# Tuning an antibody against a Rop-like protein

The starting design is an antibody Fv resting against a helical face of its target, a Rop-like family nitrogen fixation protein from Pseudomonadota.

Target sequence: MSDIDALKDEIKKLNARATQKKMDLHDLSEELPQNWQSILTVAQETYDAFKTLTEKRAALKALETA

Starting design: VH: QVQLVQSGAEMKKPGASVKVSCKASGYTFTNYYIHWVRQAPGQGLEWMGWIHPEHGWTNYAQKFQDWVTMTRDTSINTAYMELRLRSDDTAVYYCARAIARRYSRPMYDWGQGTLVTVSS VL: DIQMTQSPSFLSASVGDRVTITCRASQGVSKYFAWYQQKPGKAPKLLIYAASSLERGVPSRFGGSGSGTEFTLTISSLQPEDFATYYCQQYKDVPYTFGPGTKVEIK

Co-folded model of the target and the binder:
């Protein structure tokens, strides 16, 4: 109850953050060539957000199937 | 010239749903995020989420993720917020537009607000 | 989530006074920060964006400063129409969050 519920709550927050980074990447692509200097930073932020989200979803699945 | 006109006040019971509309005019609707923000009586402002009108992509505050659905109809320049109501959801609900730029998302123009009253 | 606090919660001042409202973020928000004015029965109105940039049509007596975690709104000479509640907001990271508000009364 508490550990699984806490992880579900964390995943909701991580999902919102990852969605924001996805939209930042989308918006940057529409601004190009303006702000091209931000490409690597925005890409890294998006990668990190989805990596963390994917790892937490896998952890939740492992708990729910144990 | 920019206007966001919202649907009228609603009275509902807990467990019912409400769908608030926000009709935009005076600009290219698909170029701007639409945010929804609520304010309980005598309280401050609470961000609920946004929708990208061109793509329909949404982002909800965690508190609302299982309760709210934000949609739009680009043929009539209208955004919608649908909420499954609980007893503490009495508030004025605002729509607001923000520029679709990476870091540029203050809410420039606001609708007039829609009072949703939840009573048992 | 980034919590926002405001100080003071309430103030009373005379026309012509200089008024300062402060806001603190629980995490750094760089300059992704705004101030809003709200009068009773009305929607909020954007005053300041990017911490210090005046929105078009906003009187020059309003000014914003700060970055990171501490921000101020200044009204250099309070006018009768400035009677309102003022909210700070961060827009760096979702969920976007507002301060609890500062109610300004003219006395």
């Amino acid at each position: 109850m508490s550990d699984i519920d806490a992880l579900k709550d964390e995943i909701k927050k991580l999902n919102a953050r990852a969605t924001q980074k996805k939209m930042d990447l989308h918006d940057l692509s529409e601004e190009l060539p303006q702000n091209w200097q931000s490409i690597l930073t925005v890409a890294q932020e998006t990668y990190d957000a989805f990596k963390t989200l994917t790892e937490k979803r896998a952890a939740l699945k492992a708990l729910e199937t144990a | 010239q920019v206007q966001l006109v919202q649907s009228g006040a609603e009275m509902k019971k807990p467990g019912a749903s409400v769908k608030v509309s926000c009709k935009a005019s005076g600009y290219t609707f698909t170029n701007y995020y639409i945010h929804w923000v609520r304010q309980a009586p005598g309280q401050g402002l609470e961000w609920m989420g946004w929708i990208h009108p061109e793509h329909g992509w949404t982002n909800y505050a965690q508190k609302f993720q299982d309760w709210v659905t934000m949609t739009r109809d680009t043929s009539i320049n209208t955004a919608y917020m649908e909420l499954r109501l609980r007893s503490d959801d009495t508030a004025v609900y605002y729509c607001a537009r923000a520029i679709a730029r990476r870091y540029s998302r203050p809410m420039y123009d606001w609708g007039q607000g829609t009072l949703v009253t939840v009573s048992s | 989530d980034i919590q926002m606090t405001q100080s003071p919660s309430f103030l009373s001042a005379s026309v012509g006074d200089r008024v300062t409202i402060t806001c603190r973020a629980s995490q750094g928000v760089s300059k992704y920060f705004a101030w809003y004015q709200q009068k009773p029965g009305k929607a909020p109105k954007l005053l300041i964006y990017a911490a210090s940039s005046l929105e078009r049509g906003v009187p020059s007596r309003f000014g914003g400063s700060g970055s990171g975690t501490e921000f101020t709104l200044t009204i250099s000479s309070l006018q009768p129409e400035d009677f309102a509640t003022y909210y700070c907001q961060q827009y760096k990271d979702v969920p976007y969050t507002f301060g609890p508000g500062t109610k300004v009364e003219i006395k």

All structures, and the direction of every change in binding, are computed predictions unconfirmed by measurement. Binder residues carry H: (heavy chain) or L: (light chain) and are numbered sequentially along each chain, not by an antibody scheme. Target residues have no prefix.

H:Y33, H:W50, H:H52 and H:W57 gather around the target's M23. Arginines in CDR-H3 face the acidic D24, D27 and E31, while CDR-L3 meets A16, Q20 and K21. Heavy-chain framework residues reach K12 and K13.

## Trial 1: H:A100R and H:R102Y

Problem: In CDR-H3, H:A100 only grazes D27, and H:R102 lies against D24 and V42. What happens if one position gains an arginine as the other trades it for tyrosine?

Solution: The pair scores above the start and becomes the running best. H:R100 forms a salt bridge with E30. H:Y102 keeps the old contacts, adds S38 and hydrogen bonds to E31 through its backbone. The positive charge seems better placed, though either swap could supply the gain.

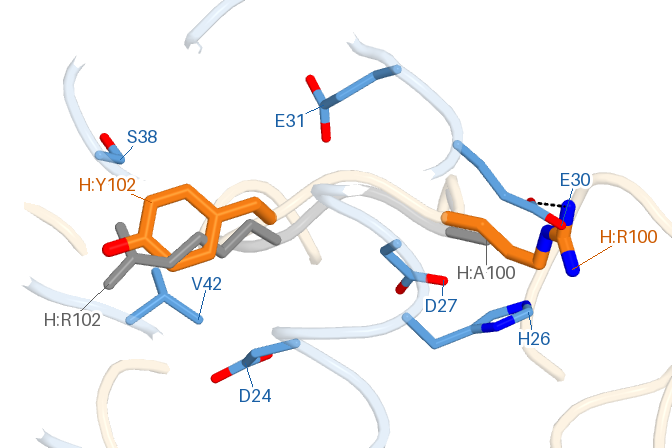
H:A100R and H:R102Y near the target's D24, D27, E30, E31, S38 and V42, with old side chains gray, new ones orange and target residues blue. In every panel, a dashed line is a polar contact in that particular model; only those that persist from model to model count as bonds in the text.

## Trial 2: H:R100Q and H:R101K

Problem: H:R100 pairs with E30, while H:R101 just brushes D27 and E31. How do glutamine and lysine compare?

Solution: This variant scores below the running best and is dropped. Neither new residue holds a lasting contact. Losing the E30 salt bridge is a plausible cause, since glutamine has no charge, but the swaps are not separated.

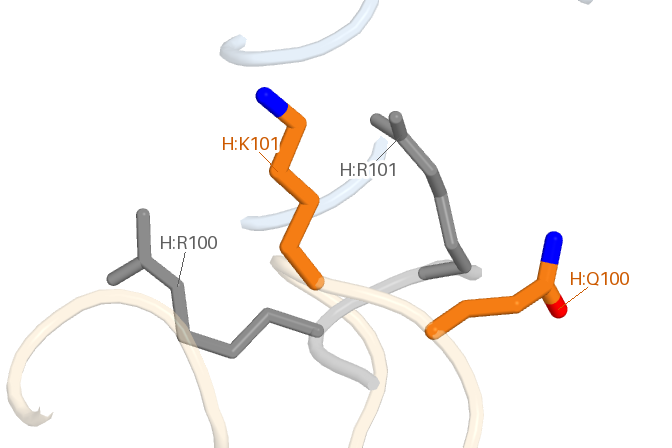
H:R100Q and H:R101K, with the old binder overlaid on the new pose and no target residue near enough to draw.

## Trial 3: H:Y33W and H:N59Y

Problem: H:Y33 in CDR-H1 touches M23 and hydrogen bonds to D27. H:N59 in CDR-H2 sits against A16 and T19, bonding to the A16 backbone. What do larger aromatics do here?

Solution: Together they are predicted to be deleterious. H:W33 retains only M23, and H:Y59 only A16. Both hydrogen bonds disappear, suggesting that added bulk does not replace well-placed polar groups.

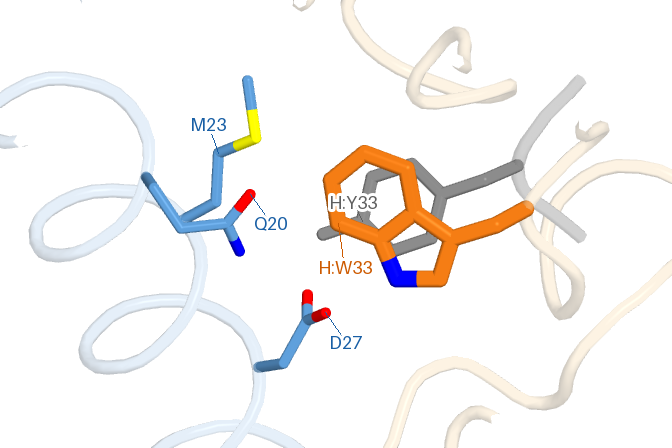
H:Y33W beside the target's Q20, M23 and D27.

## Trial 4: H:Y102F and L:V94F

Problem: H:Y102 contacts D24, S38, V42 and E31. L:V94 in CDR-L3 touches A16 and Q20, with a backbone hydrogen bond to Q20. How does phenylalanine fare at both?

Solution: The change is predicted to be neutral, and the running best stays. H:F102 exchanges S38 for L28, while L:F94 keeps its neighbors but loses the hydrogen bond. The tyrosine hydroxyl may be dispensable in this pose, or opposing effects may cancel.

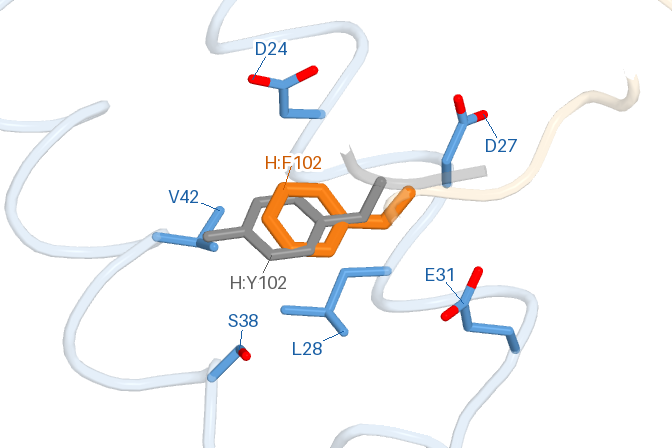
H:Y102F among the target's D24, D27, L28, E31, S38 and V42.

## Trial 5: H:R101K and H:R105Y

Problem: H:R101 has only glancing contact with D27 and E31, whereas H:R105 forms salt bridges with D24 and D27. What follows from lysine and tyrosine in these CDR-H3 positions?

Solution: The pair is predicted to be beneficial and is carried forward. H:K101 makes no persistent contact and H:Y105 merely skims D24, but the binder settles differently. H:W50 gains a hydrogen bond to Q20, and H:Y102 now lies against D27 and E30. This rearrangement may outweigh the lost salt bridges, though neither swap can be credited alone.

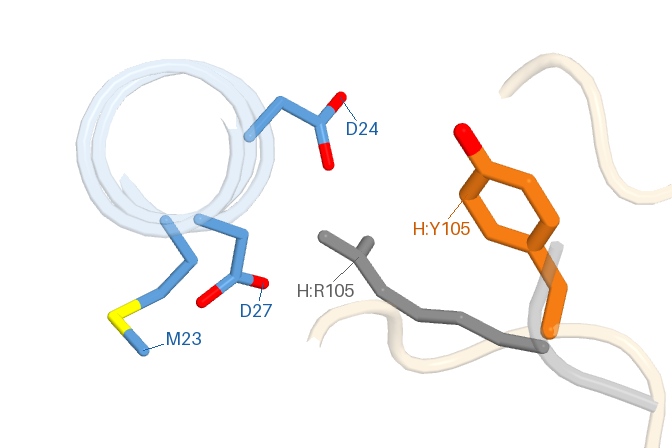
H:R105Y near the target's M23, D24 and D27.

## Trial 6: H:Y33M and H:R100H

Problem: H:Y33 still contacts M23 and bonds to D27, while H:R100 now only grazes E31. Where do methionine and histidine take the design?

Solution: It scores far below the running best. The complex cannot be modelled reliably, so new contacts are unknown. Methionine lacks both the ring and the hydroxyl of tyrosine, a likely cost, although H:R100H may contribute.

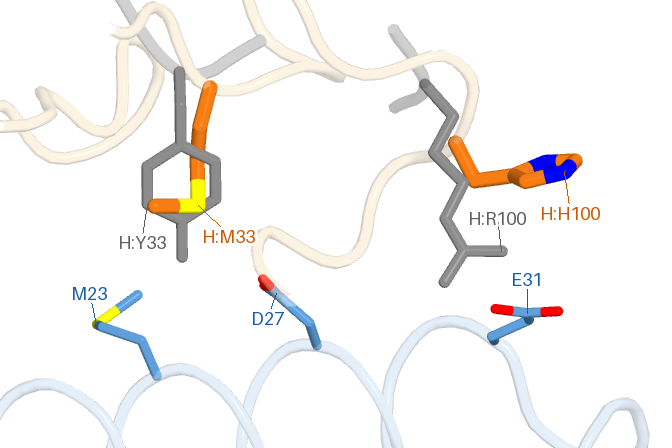
H:Y33M and H:R100H with the target's M23, D27 and E31.

## Trial 7: H:W50L

Problem: H:W50 in CDR-H2 lies against Q20 and M23 and hydrogen bonds to Q20. What is the effect of a smaller hydrophobic residue?

Solution: Leucine is predicted to be strongly deleterious. It loses Q20 and scarcely reaches M23. Tryptophan probably suits this spot because it combines a broad surface with a hydrogen-bond donor.

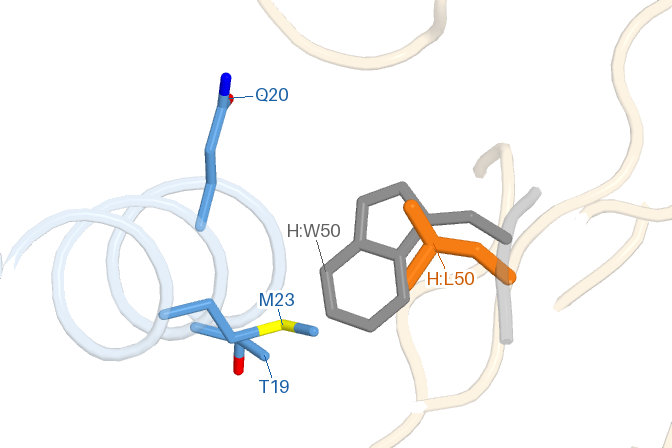
H:W50L facing the target's T19, Q20 and M23.

## Trial 8: H:Y33H and L:K92E

Problem: H:Y33 engages M23 and D27. L:K92 in CDR-L3 forms a salt bridge with E45 but also sits near the positive K21. How do a smaller ring and a reversed charge fare together?

Solution: The pair scores far below the running best, with no dependable binding arrangement. Histidine may fall short of D27, and glutamate may be repelled by E45. This trial cannot divide the blame.

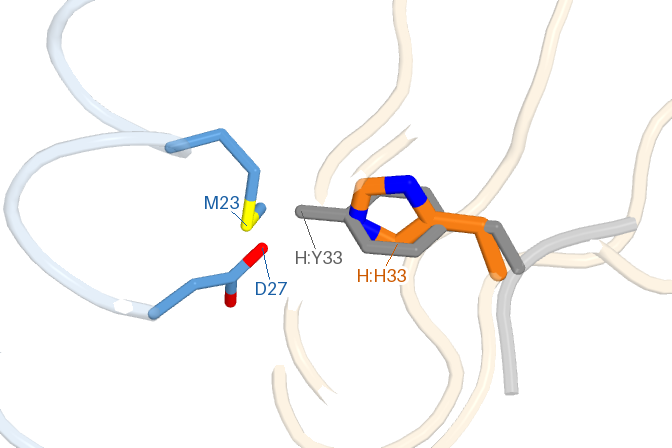
H:Y33H next to the target's M23 and D27.

## Trial 9: H:Y33M and L:Y96I

Problem: H:Y33 touches M23 and bonds to D27, and L:Y96 in CDR-L3 bonds to Q20. What if both tyrosines become nonpolar, nonaromatic residues?

Solution: The prediction is strongly deleterious, and the binder's placement is uncertain. Neither replacement can donate a side-chain hydrogen bond, so the design plausibly loses anchors at both D27 and Q20.

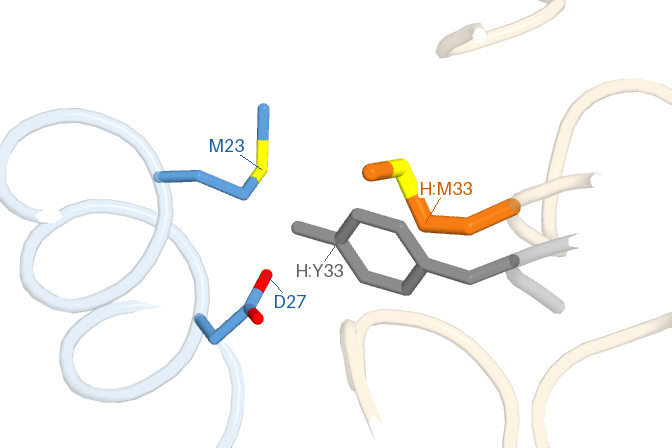
H:Y33M alongside the target's M23 and D27.

## Trial 10: H:W50E

Problem: H:W50 covers Q20 and M23 and donates a hydrogen bond to Q20. How does an acidic side chain compare?

Solution: Glutamate scores far below tryptophan. It retains only a faint touch on M23, and H:Y103 in CDR-H3 loses contacts with D27 and L28. Since leucine also fares badly, the missing indole ring is a likelier explanation than charge alone.

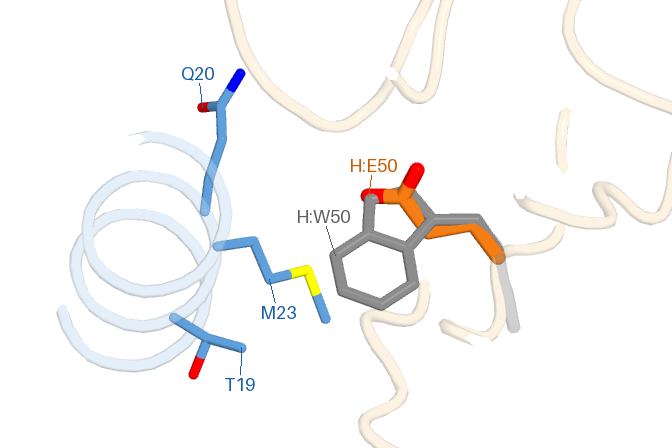
H:W50E facing the target's T19, Q20 and M23.

## Trial 11: L:K92E

Problem: L:K92 lies between an attractive E45 and a repulsive K21. What does reversing its charge do on its own?

Solution: The swap is predicted to be strongly deleterious. L:E92 finds no stable partner, not even K21, and the binder moves, costing CDR-H3 contacts with D27 and E30. Attraction to E45 may help orient the Fv. This swap could also account for trial 8 without any harm from H:Y33H.

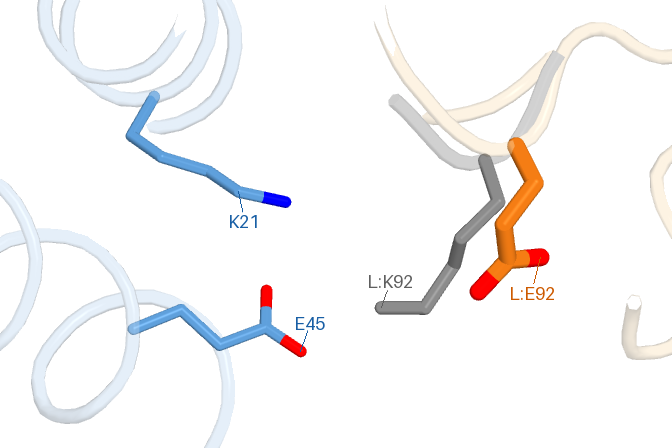
L:K92E with the target's K21 and E45.

## Trial 12: H:Y33N and L:D93N

Problem: H:Y33 meets M23 and D27, while L:D93 in CDR-L3 forms salt bridges with R17 and K21. What does asparagine do in each place?

Solution: The variant scores far below the running best, and no trustworthy complex emerges. Asparagine keeps the shape of aspartate without its charge, and it is much shorter than tyrosine. Either loss could matter.

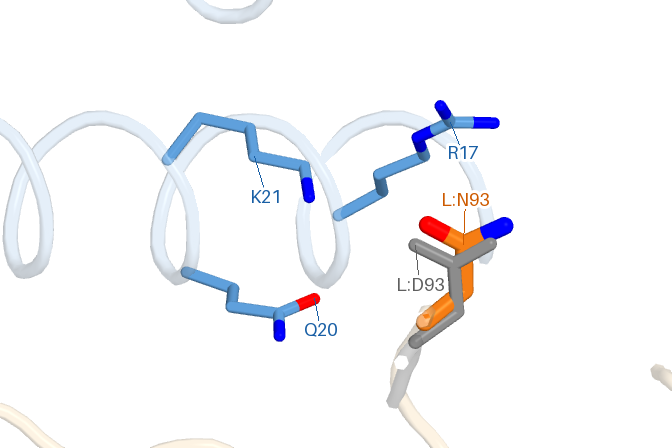
L:D93N near the target's R17, Q20 and K21.

## Trial 13: H:N59I

Problem: H:N59 rests against A16 and T19 and hydrogen bonds to the A16 backbone. How does a hydrophobic residue of similar size behave?

Solution: Isoleucine is predicted to be strongly deleterious, despite touching Q20 and M23 as well as A16 and T19. The backbone bond is gone, and H:W50 loses its hold on Q20. As with tyrosine in trial 3, the small amide seems hard to replace.

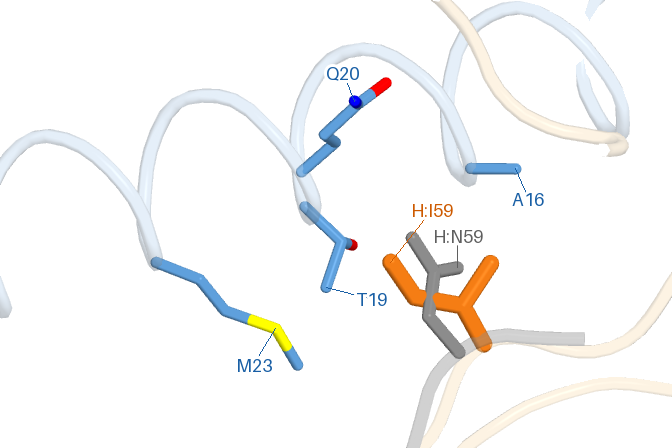
H:N59I among the target's A16, T19, Q20 and M23.

## Trial 14: H:W50H and L:D93I

Problem: H:W50 engages Q20 and M23, and L:D93 pairs with R17 and K21. What results from histidine at the first and isoleucine at the second?

Solution: This design lands far below the running best, with its docking unresolved. Histidine can donate a hydrogen bond but covers less surface, and isoleucine cannot form salt bridges. Both are plausible costs.

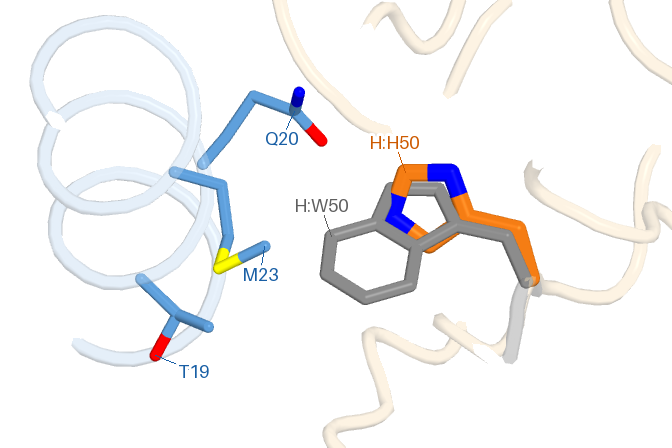
H:W50H near the target's T19, Q20 and M23, with the variant overlaid on the earlier design's pose.

## Trial 15: H:N31D

Problem: H:N31 in CDR-H1 has no sustained contact with the target. What does a negative charge do there?

Solution: The swap scores above the running best and is kept. H:D31 also stays clear of the target, while H:Y103 gains contact with D24. The effect may be indirect, as the contacts do not really explain it.

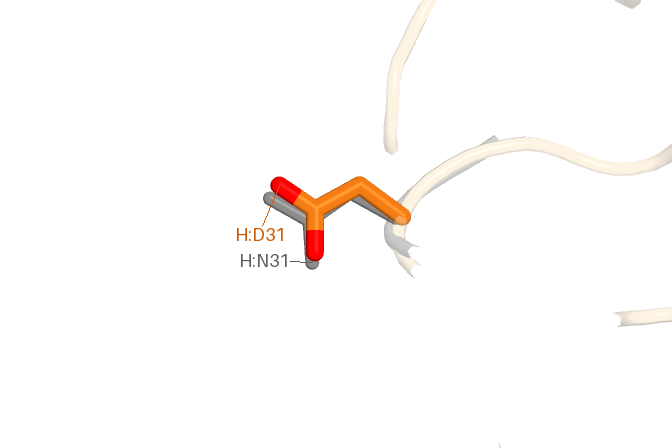
H:N31D, with no target residue near enough to draw.

## Trial 16: L:V94M

Problem: L:V94 now nestles against A16, R17 and Q20. How does a longer, more flexible side chain fare?

Solution: Methionine is predicted to be strongly deleterious, leaving no reliable model of the complex. Size alone is a doubtful explanation, because phenylalanine was tolerated in trial 4, albeit with another swap and in an earlier pose. The cause remains unclear.

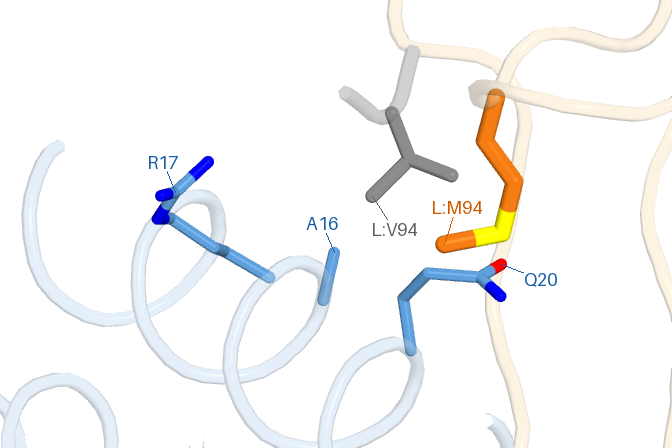
L:V94M beside the target's A16, R17 and Q20.

## The final design

The overall best comes from trial 15 and carries H:N31D, H:A100R, H:R101K, H:R102Y and H:R105Y. It scores far above the start, and its interface is predicted with moderate confidence.

Final sequence: VH: QVQLVQSGAEMKKPGASVKVSCKASGYTFTDYYIHWVRQAPGQGLEWMGWIHPEHGWTNYAQKFQDWVTMTRDTSINTAYMELRLRSDDTAVYYCARAIRKYYSYPMYDWGQGTLVTVSS VL: DIQMTQSPSFLSASVGDRVTITCRASQGVSKYFAWYQQKPGKAPKLLIYAASSLERGVPSRFGGSGSGTEFTLTISSLQPEDFATYYCQQYKDVPYTFGPGTKVEIK

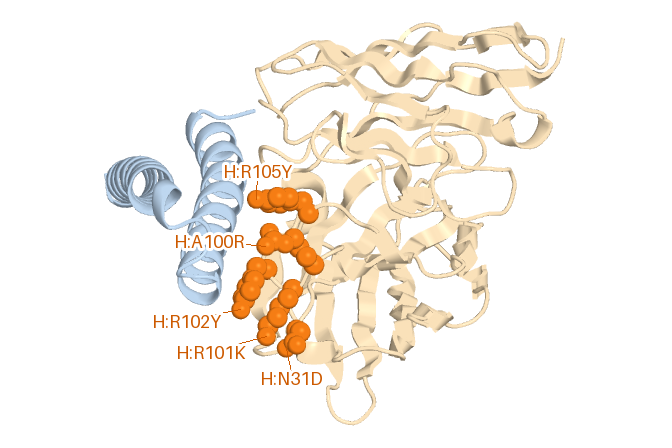
The final complex, with the target pale blue, the binder pale orange and side chains that differ from the start as orange spheres.

## What this target wants from a binder

Around Q20 and M23, the predictions favor side chains that combine close fit with hydrogen bonding. Tryptophan at H:50 and asparagine at H:59 have the clearest support, from single swaps. Tyrosine at H:33 links M23 to D27, though it was only ever changed alongside another residue.

Along D24, D27, L28, E30 and E31, the best model relies on H:Y102 and H:Y103, so this acidic stretch need not be met with salt bridges. The basic residues are met by aspartates: L:D93 for R17 and K21, and H:D66 for K12. Valine suits L:94, and lysine is preferred to glutamate at L:92, although its E45 salt bridge is not evident in the final model.

The predictions argue against shrinking H:W50, making H:N59 hydrophobic, reversing the charge of L:K92 or placing methionine at L:94. They favor preserving the hydrogen-bonded center and making changes in CDR-H3 and at the edge of the site.